Researcher: The target ends in a phenylalanine that lies in the binding site. It is a DUF5678 domain-containing protein from Gammaproteobacteria, possibly just one domain of it.

Target sequence: MNAKKEVDDNFNFFKTQLSDFKKNHLNQYALLHKKQVSGFYESENDAIQIGMKDYGEGCFSVQKVASTNIELGYQSYVIF

Starting antibody Fv: VH: EVQLQESGPSLVKPSQTLSLTCSVTGDSIEENDWSWIRKFPGNKLEYMGYIDFYGRANYHPSLKSRISITRDTSKNQYYLQLNSVTTEDTATYYCARLGSNYWGQGTSVTVSS VL: DIVLTQSPATLSVTPGDSVSLSCRASQSVGMLFHWYQQKSHESPRLLIKYATKSLSGIPSRFSGSGSGTDFTLSINSVETEDFGMYFCQQFLNRQLTFGGGTKLEIK

Folding the sequences together gives this model.
């Protein structure tokens, strides 16, 4: 699994949907896998734990839904 | 095979800046997250921080005011700078790929006048 | 800061004994938790990820259990190569911290 490719692909997809996501999910965390959102969560840690359980390390990313620029601090890479 | 190797001074005077280099082979530093960890006398480990594959650093809050982690992708190296060191910074310093068993062998740094 | 408290600080055993090492977090970290081993003159070695997941190549005598605040590393039938330091680590909110360590030593 190429974790960087997973994160990059997910982020590019996320950007195409950001306007819609902001309507109902502002300040939530999107869990992404293979260029799809599988859920939105109130905390990054919850999204990480679910992503690890459902997809495994390096096979998902977590992205905060924010109203201003998608800051370089997006939390999309989760190999610890 | 991924390999990491620390290099830098073994002795640094108090108030100076400790600068260490991690040289990486067998992997591109642009493709993974890279960390610094230290072990104090008495066998206590401290996670210092990491630099991610986008080049953004994340630091332990207790060190945030005096630590810098940077990289040079053309040399496949990443760096630790720790400013204003004291004898409490005496430790063995390790570089590692985050969340893996790829670690350097460690470099011993003594802070002493 | 989330404090990880490891106990006991030192555990003296004879090869063949089975042991459990404890790590307690000052607040729940869920499963965002790892175990490391560090033998003398070696770099730390990751044994268990996410509280219970053993890495490839780790002997089956090592196992992890627990979640939230209470975590246990079990070693069934300690071998001579197992002596050394054991550290727990948590990474809630990307704030990685280690416990103080347990020294496993020969009796």

Numbering runs sequentially along each chain. How does the antibody meet that phenylalanine?

Modeller: Every structure and outcome here is computed, and none is measured. That residue, the target's F80, sits among light-chain F91, R94 and L96 and heavy-chain L98. The light chain also meets the target helix bearing E44, N45, Q49 and M52, while heavy-chain CDR-H2 reaches the helix bearing K4, V7 and D8. This design is our baseline until one improves on it.

Researcher: What happens with heavy-chain Y to L at position 54, in CDR-H2?

Modeller: The result is a much poorer predicted binder. Tyrosine rests against the target's V7 and hydrogen-bonds to D8, whereas with leucine the antibody cannot be placed reliably. Losing both the ring and its hydroxyl probably removes an anchor.

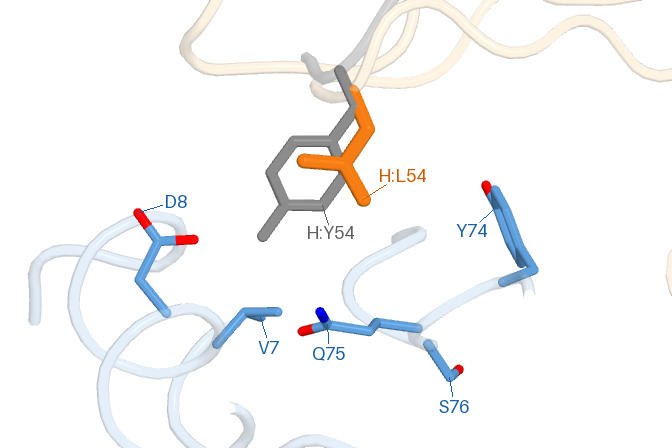
Heavy-chain Y to L at position 54 near target V7 and D8, with the old side chain gray, the new one orange and target residues blue. Each close-up shows one of several predicted models, with close polar atoms joined by dashes; only those that persist from model to model count as bonds in the text.

Researcher: And light-chain K to R at position 49, in the framework?

Modeller: That is a poorer predicted binder. Arginine keeps lysine's salt bridge to the target's E57, but light-chain M31 loses its backbone hydrogen bond to target Q49, and light-chain L32 leaves target N45. The larger charged group may disturb the fit nearby.

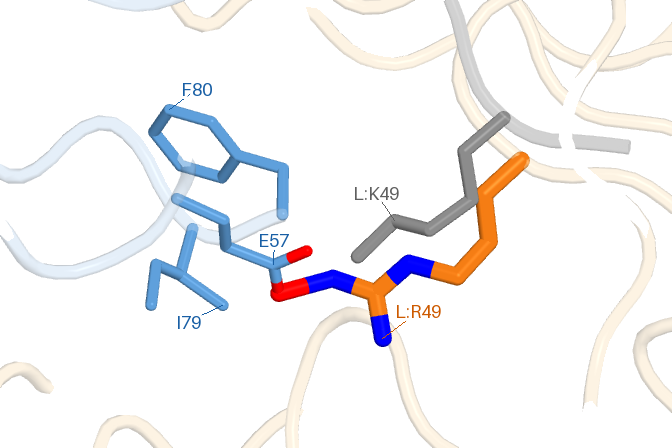
Light-chain K to R at position 49, with target E57, I79 and F80.

Researcher: What about heavy-chain Y to W at position 54?

Modeller: Tryptophan makes a poorer predicted binder. It touches the target's V7 and adds Y74, but the hydrogen bond to D8 goes, as does light-chain M31's bond to target Q49. Taken with leucine, this suggests that a ring helps hold the pose and the hydroxyl adds something more.

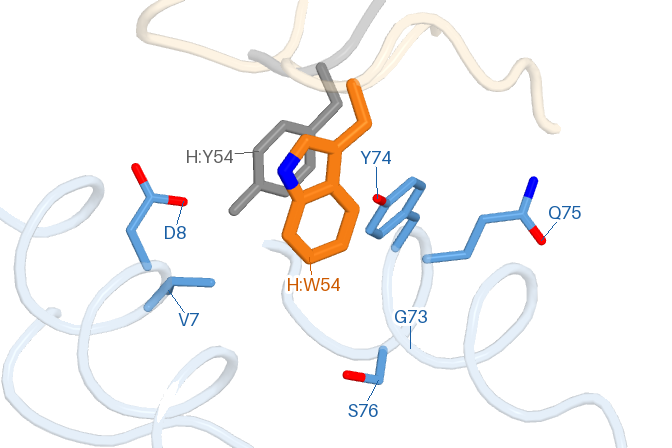
Heavy-chain Y to W at position 54, with target V7, D8 and Y74.

Researcher: The next step pairs heavy-chain R to G at position 56 with light-chain L to K at position 32.

Modeller: Together they give a far poorer predicted binder. In the baseline, the CDR-H2 arginine lies against the target's G73, and the CDR-L1 leucine against N45 and Q49. Afterwards no dependable arrangement emerges. Removing one side chain or adding charge at the other could be responsible, and this step cannot separate them.

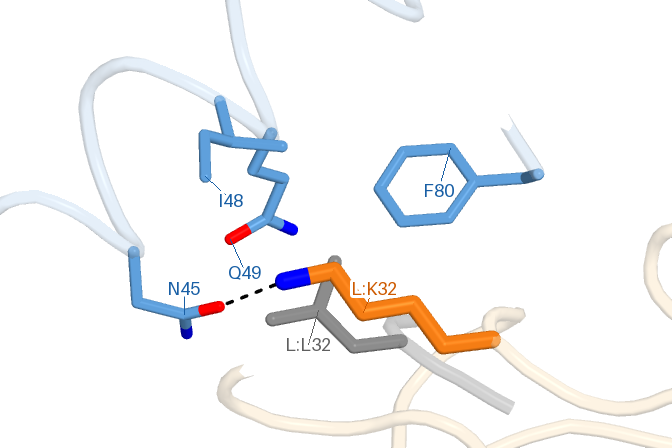
Light-chain L to K at position 32, with target N45, I48 and Q49.

Researcher: How does light-chain G to S at position 30, in CDR-L1, fare?

Modeller: It is about as good a predicted binder as the baseline. Serine meets the target's Q49, which glycine only grazes, and light-chain R94 gains a hydrogen bond to target Y74. However, light-chain M31 and N93 each lose a hydrogen bond and L32 leaves target N45, so the changes seem to cancel.

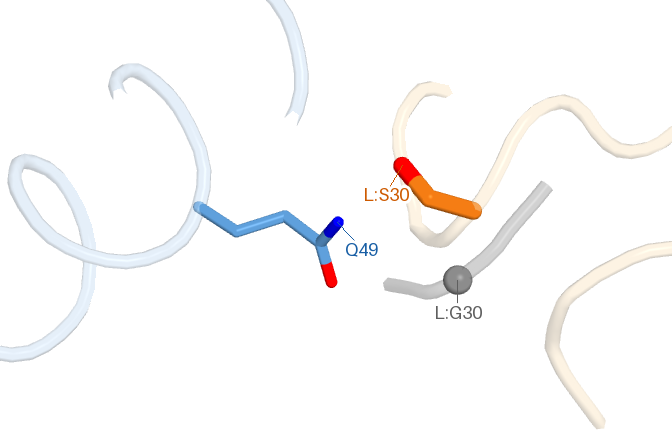
Light-chain G to S at position 30, with target Q49.

Researcher: And light-chain N to F at position 93, in CDR-L3?

Modeller: We get neither a better nor a poorer predicted binder. Hydrogen bonds to the target's N45 give way to ring contact, and light-chain L32 slips off N45. Heavy-chain D33 engages target Y77 and I79, and heavy-chain F53 reaches target A3, which may compensate.

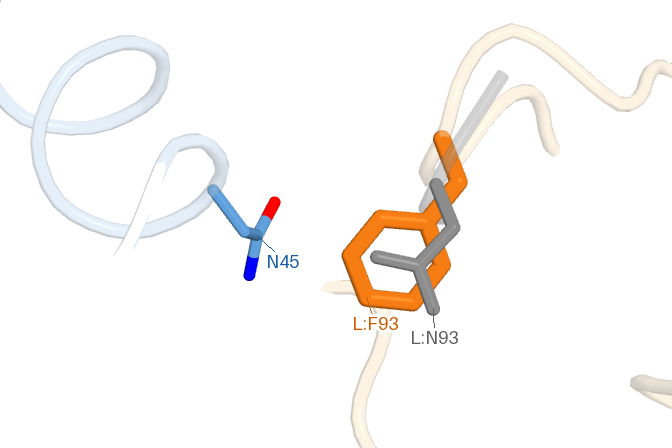
Light-chain N to F at position 93, with target N45.

Researcher: What does heavy-chain F to Q at position 53, in CDR-H2, do?

Modeller: It yields a much poorer predicted binder. Phenylalanine nestles among the target's K4, V7 and Y77, and with glutamine the complex has no trustworthy structure. A flexible polar amide probably cannot replace a flat nonpolar surface here.

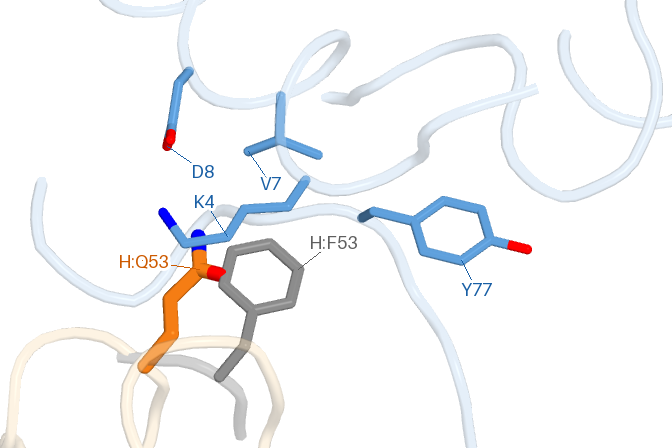
Heavy-chain F to Q at position 53, with target K4, V7 and Y77.

Researcher: Then heavy-chain G to N at position 99, in CDR-H3?

Modeller: This variant is a poorer predicted binder. Glycine just brushes the target's F80, while asparagine touches I79 and hydrogen-bonds to its backbone and to E57. Yet light-chain R94 loses contact with F80. A side chain here may crowd the target's tail or strain the antibody loop.

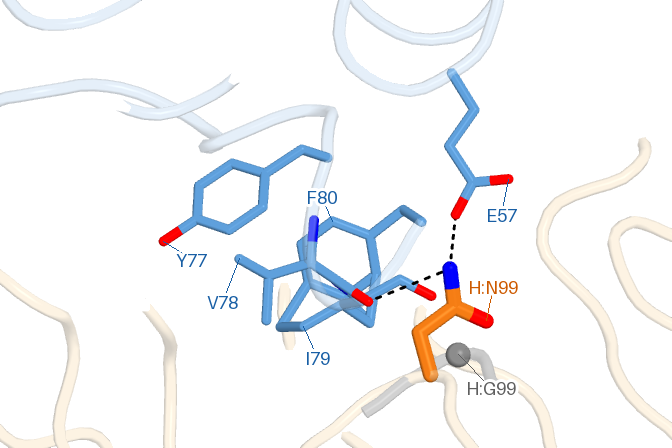
Heavy-chain G to N at position 99, with target E57, I79 and F80.

Researcher: What about light-chain K to P at position 49?

Modeller: Proline gives a poorer predicted binder. The salt bridge to the target's E57 vanishes and the antibody shifts, with light-chain L32 trading target N45 for I48 and light-chain R94 leaving F80. Given the arginine result, both charge and shape appear to matter.

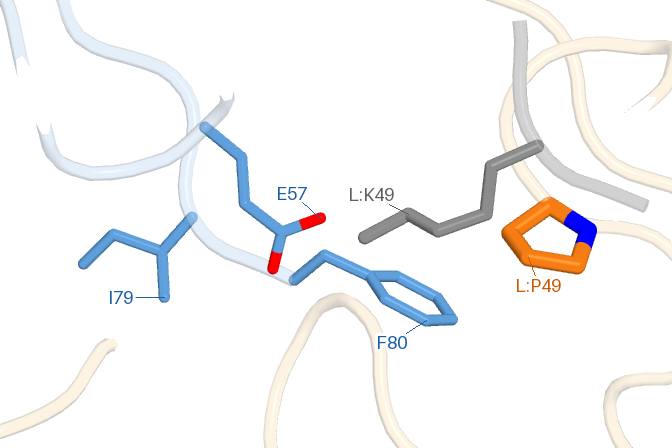
Light-chain K to P at position 49, with target E57, I79 and F80.

Researcher: And heavy-chain D to Y at position 33, in CDR-H1?

Modeller: This is a better predicted binder, and it becomes the baseline. Aspartate skims the target's Y77 and I79, tyrosine skims S76 and I79, and heavy-chain F53 gains target A3. Such light contacts explain little, though a neutral ring may suit this largely nonpolar stretch better than a charge.

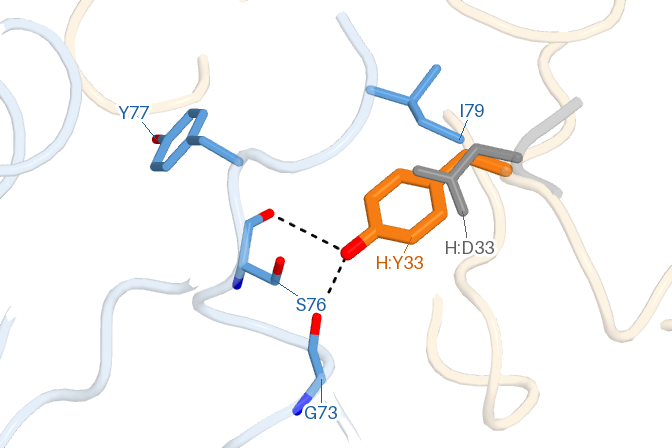
Heavy-chain D to Y at position 33, with target S76, Y77 and I79.

Researcher: How about light-chain L to V at position 92, in CDR-L3?

Modeller: It is a comparable predicted binder, so leucine stays. Both side chains lean on the target's N45, suggesting that the shorter one has enough reach.

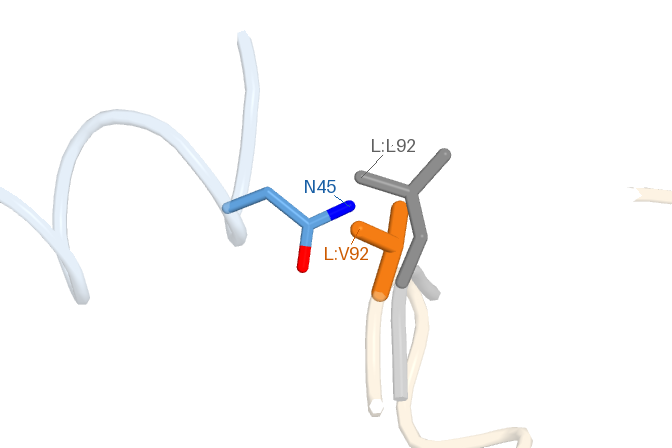
Light-chain L to V at position 92, with target N45.

Researcher: And light-chain G to A at position 30?

Modeller: Alanine leaves us with an equivalent predicted binder. It makes fuller contact with the target's Q49, but light-chain M31 loses its backbone bond there, and L32 parts from target N45 and Q49. Like serine, it seems to gain contact at its neighbours' expense.

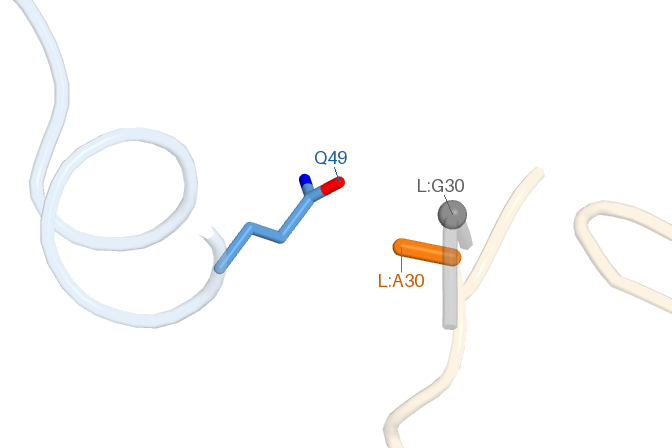
Light-chain G to A at position 30, with target Q49.

Researcher: What follows from light-chain L to F at position 96, in CDR-L3?

Modeller: A better predicted binder, which is now the baseline, with heavy-chain Y33 retained. Both residues contact the target's F80, and the broader ring plausibly fits that aromatic side chain more snugly. The gain comes even though heavy-chain Y50 loses a contact with F80 present in the preceding baseline.

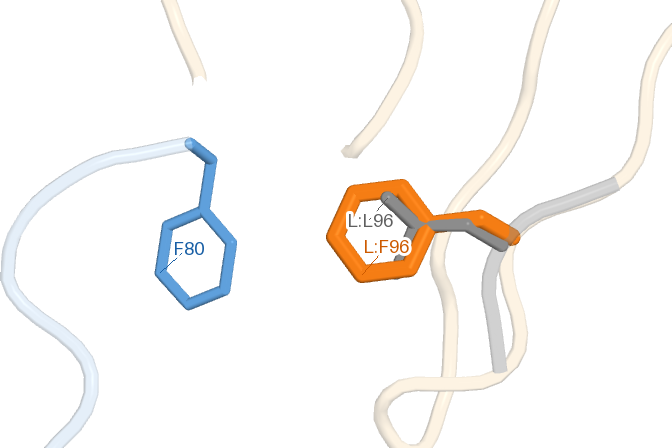
Light-chain L to F at position 96, with target F80.

Researcher: And light-chain M to T at position 31, in CDR-L1?

Modeller: As a predicted binder it is level with the baseline. Threonine keeps the backbone bond to the target's Q49 and swaps methionine's packing against Q49 and M52 for further hydrogen bonding to Q49. Light-chain K53 reaches target M52 and R94 presses closer to target E44, while light-chain Y50 loses its bond to target E57. The exchange looks even.

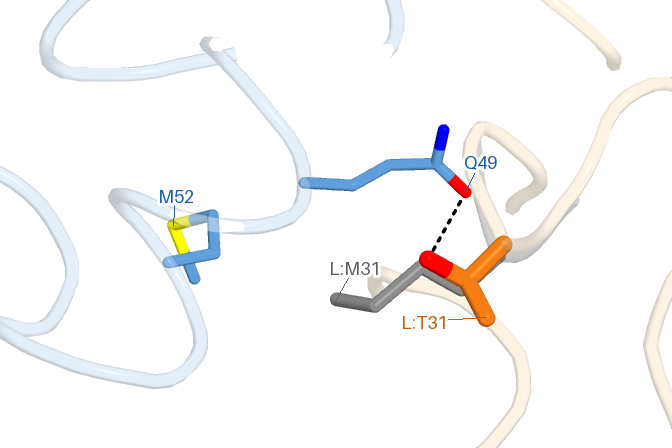
Light-chain M to T at position 31, with target Q49 and M52.

Researcher: This step combines heavy-chain N to V at position 58 with light-chain F to R at position 91.

Modeller: The pair makes a poorer predicted binder. Position 58, in CDR-H2, has no lasting target contact either way. In CDR-L3, arginine keeps phenylalanine's contact with the target's F80, bonds to its backbone and reaches I79, but light-chain M31 loses its bond to target Q49. Charge beside those nonpolar side chains may be costly, although neither substitution is isolated.

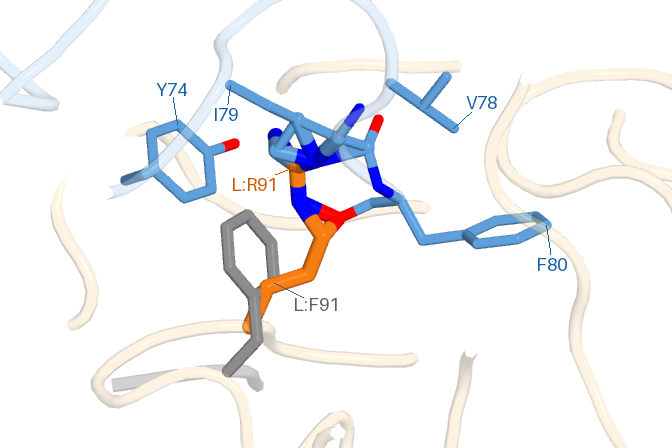
Light-chain F to R at position 91, with target I79 and F80.

Researcher: What does heavy-chain F to Q at position 53 do on the present baseline?

Modeller: It is again a poorer predicted binder, though by less. Glutamine touches the target's Y77 but abandons phenylalanine's contacts with A3, K4 and V7, and light-chain R94 loses Y77. The retained substitutions may steady the complex without replacing that ring.

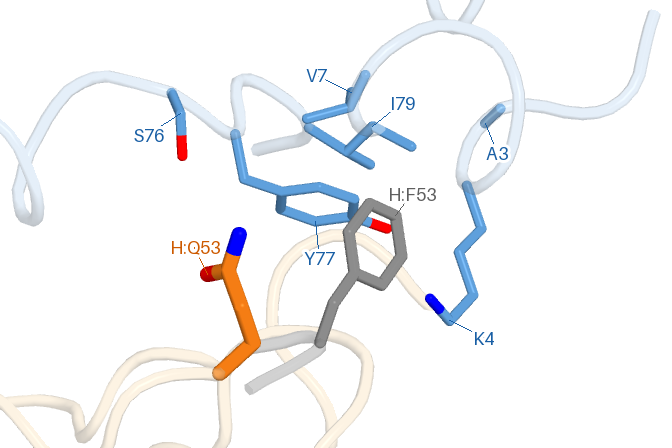
Heavy-chain F to Q at position 53, with target A3, K4, V7 and Y77.

Researcher: What about heavy-chain D to W at position 52 with light-chain Y to T at position 50?

Modeller: That combination is a far poorer predicted binder. In CDR-H2, tryptophan reaches the target's G73 and S76, where aspartate has no regular partner, and heavy-chain Y33 engages target V78. In CDR-L2, tyrosine contacts target M52 and F80 and bonds to E57, whereas threonine merely grazes M52. Light-chain H34 also loses its bond to the F80 backbone. Weaker enclosure of F80 is a plausible cause, but either substitution could contribute.

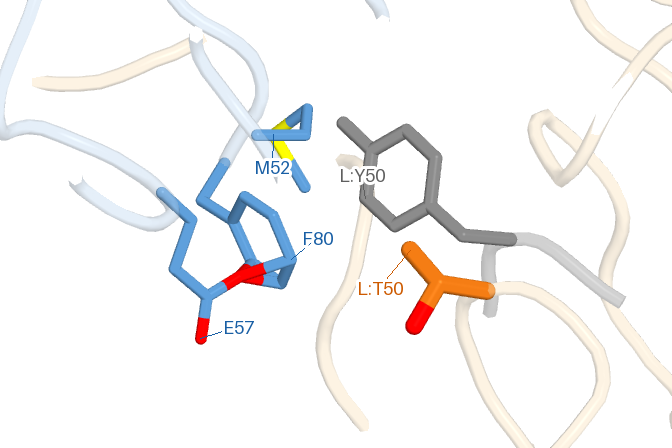
Light-chain Y to T at position 50, with target M52, E57 and F80.

Researcher: And heavy-chain L to A at position 98 with light-chain N to D at position 93?

Modeller: These produce a better predicted binder, and both join the baseline. In CDR-H3, leucine by now only brushes the target's I79 and F80, as does alanine. Aspartate preserves asparagine's hydrogen bonding to target N45. Heavy-chain R56 gains target Y74, and light-chain K53 gains target M52. The substituted residues' own contacts do not explain the improvement, and neither can be credited alone.

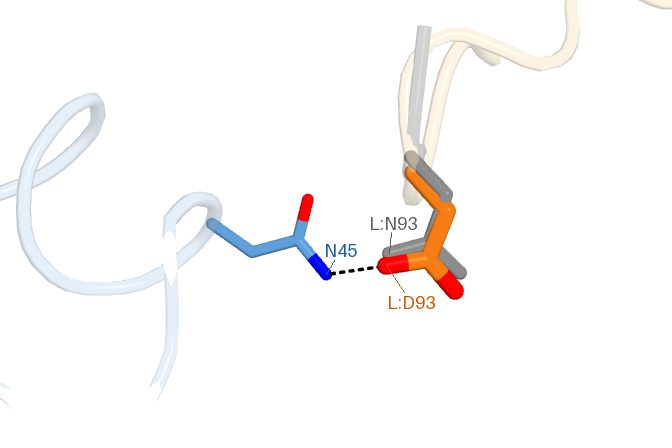
Light-chain N to D at position 93, with target N45.

Researcher: Which design comes out best overall?

Modeller: That last baseline, a far better predicted binder than the start, with a confidently modelled interface. It carries heavy-chain Y33 and A98 and light-chain D93 and F96. In its structure, heavy-chain Y33 bonds to the target's Y77 backbone and rests against I79, and heavy-chain Y50 again touches F80.

Final sequences: VH: EVQLQESGPSLVKPSQTLSLTCSVTGDSIEENYWSWIRKFPGNKLEYMGYIDFYGRANYHPSLKSRISITRDTSKNQYYLQLNSVTTEDTATYYCARAGSNYWGQGTSVTVSS VL: DIVLTQSPATLSVTPGDSVSLSCRASQSVGMLFHWYQQKSHESPRLLIKYATKSLSGIPSRFSGSGSGTDFTLSINSVETEDFGMYFCQQFLDRQFTFGGGTKLEIK

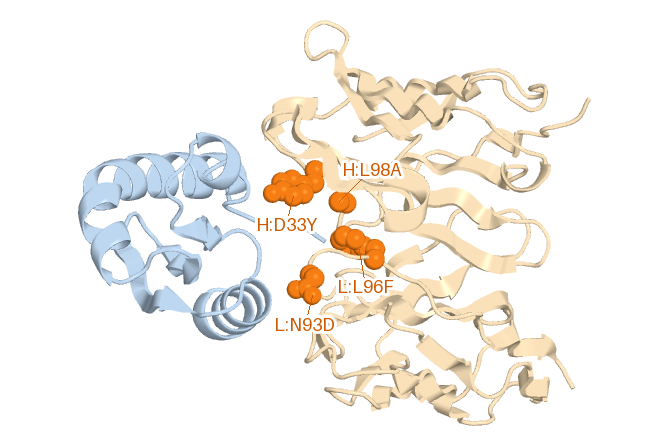
The whole final complex, with the target pale blue, the antibody pale orange and side chains that differ from the start as orange spheres.

Researcher: So what does this target want from a binder?

Modeller: The predictions favor aromatic side chains around its tail: light-chain F96 and probably F91 against F80, and heavy-chain Y33 beside I79, with light-chain H34 bonding to the F80 backbone. At the target's first helix, they favor heavy-chain F53 for nonpolar contact and Y54 for a ring that also bonds to D8.

The target's E57 pairs best with lysine at light-chain 49 among the residues tried, and its E44 pairs with light-chain R94 in the models. Light-chain 30, 31, 92 and 93, facing target N45 and Q49, tolerate some variety.

The predictions argue against replacing heavy-chain F53 or Y54 or light-chain K49, and against asparagine at heavy-chain 99. Less certainly, because those substitutions come in pairs, they discourage positive charge at light-chain 32 or 91, shrinking light-chain Y50 or heavy-chain R56, and bulk at heavy-chain 52. Overall, they favor a closer fit around the target's tail that leaves the existing anchors in place.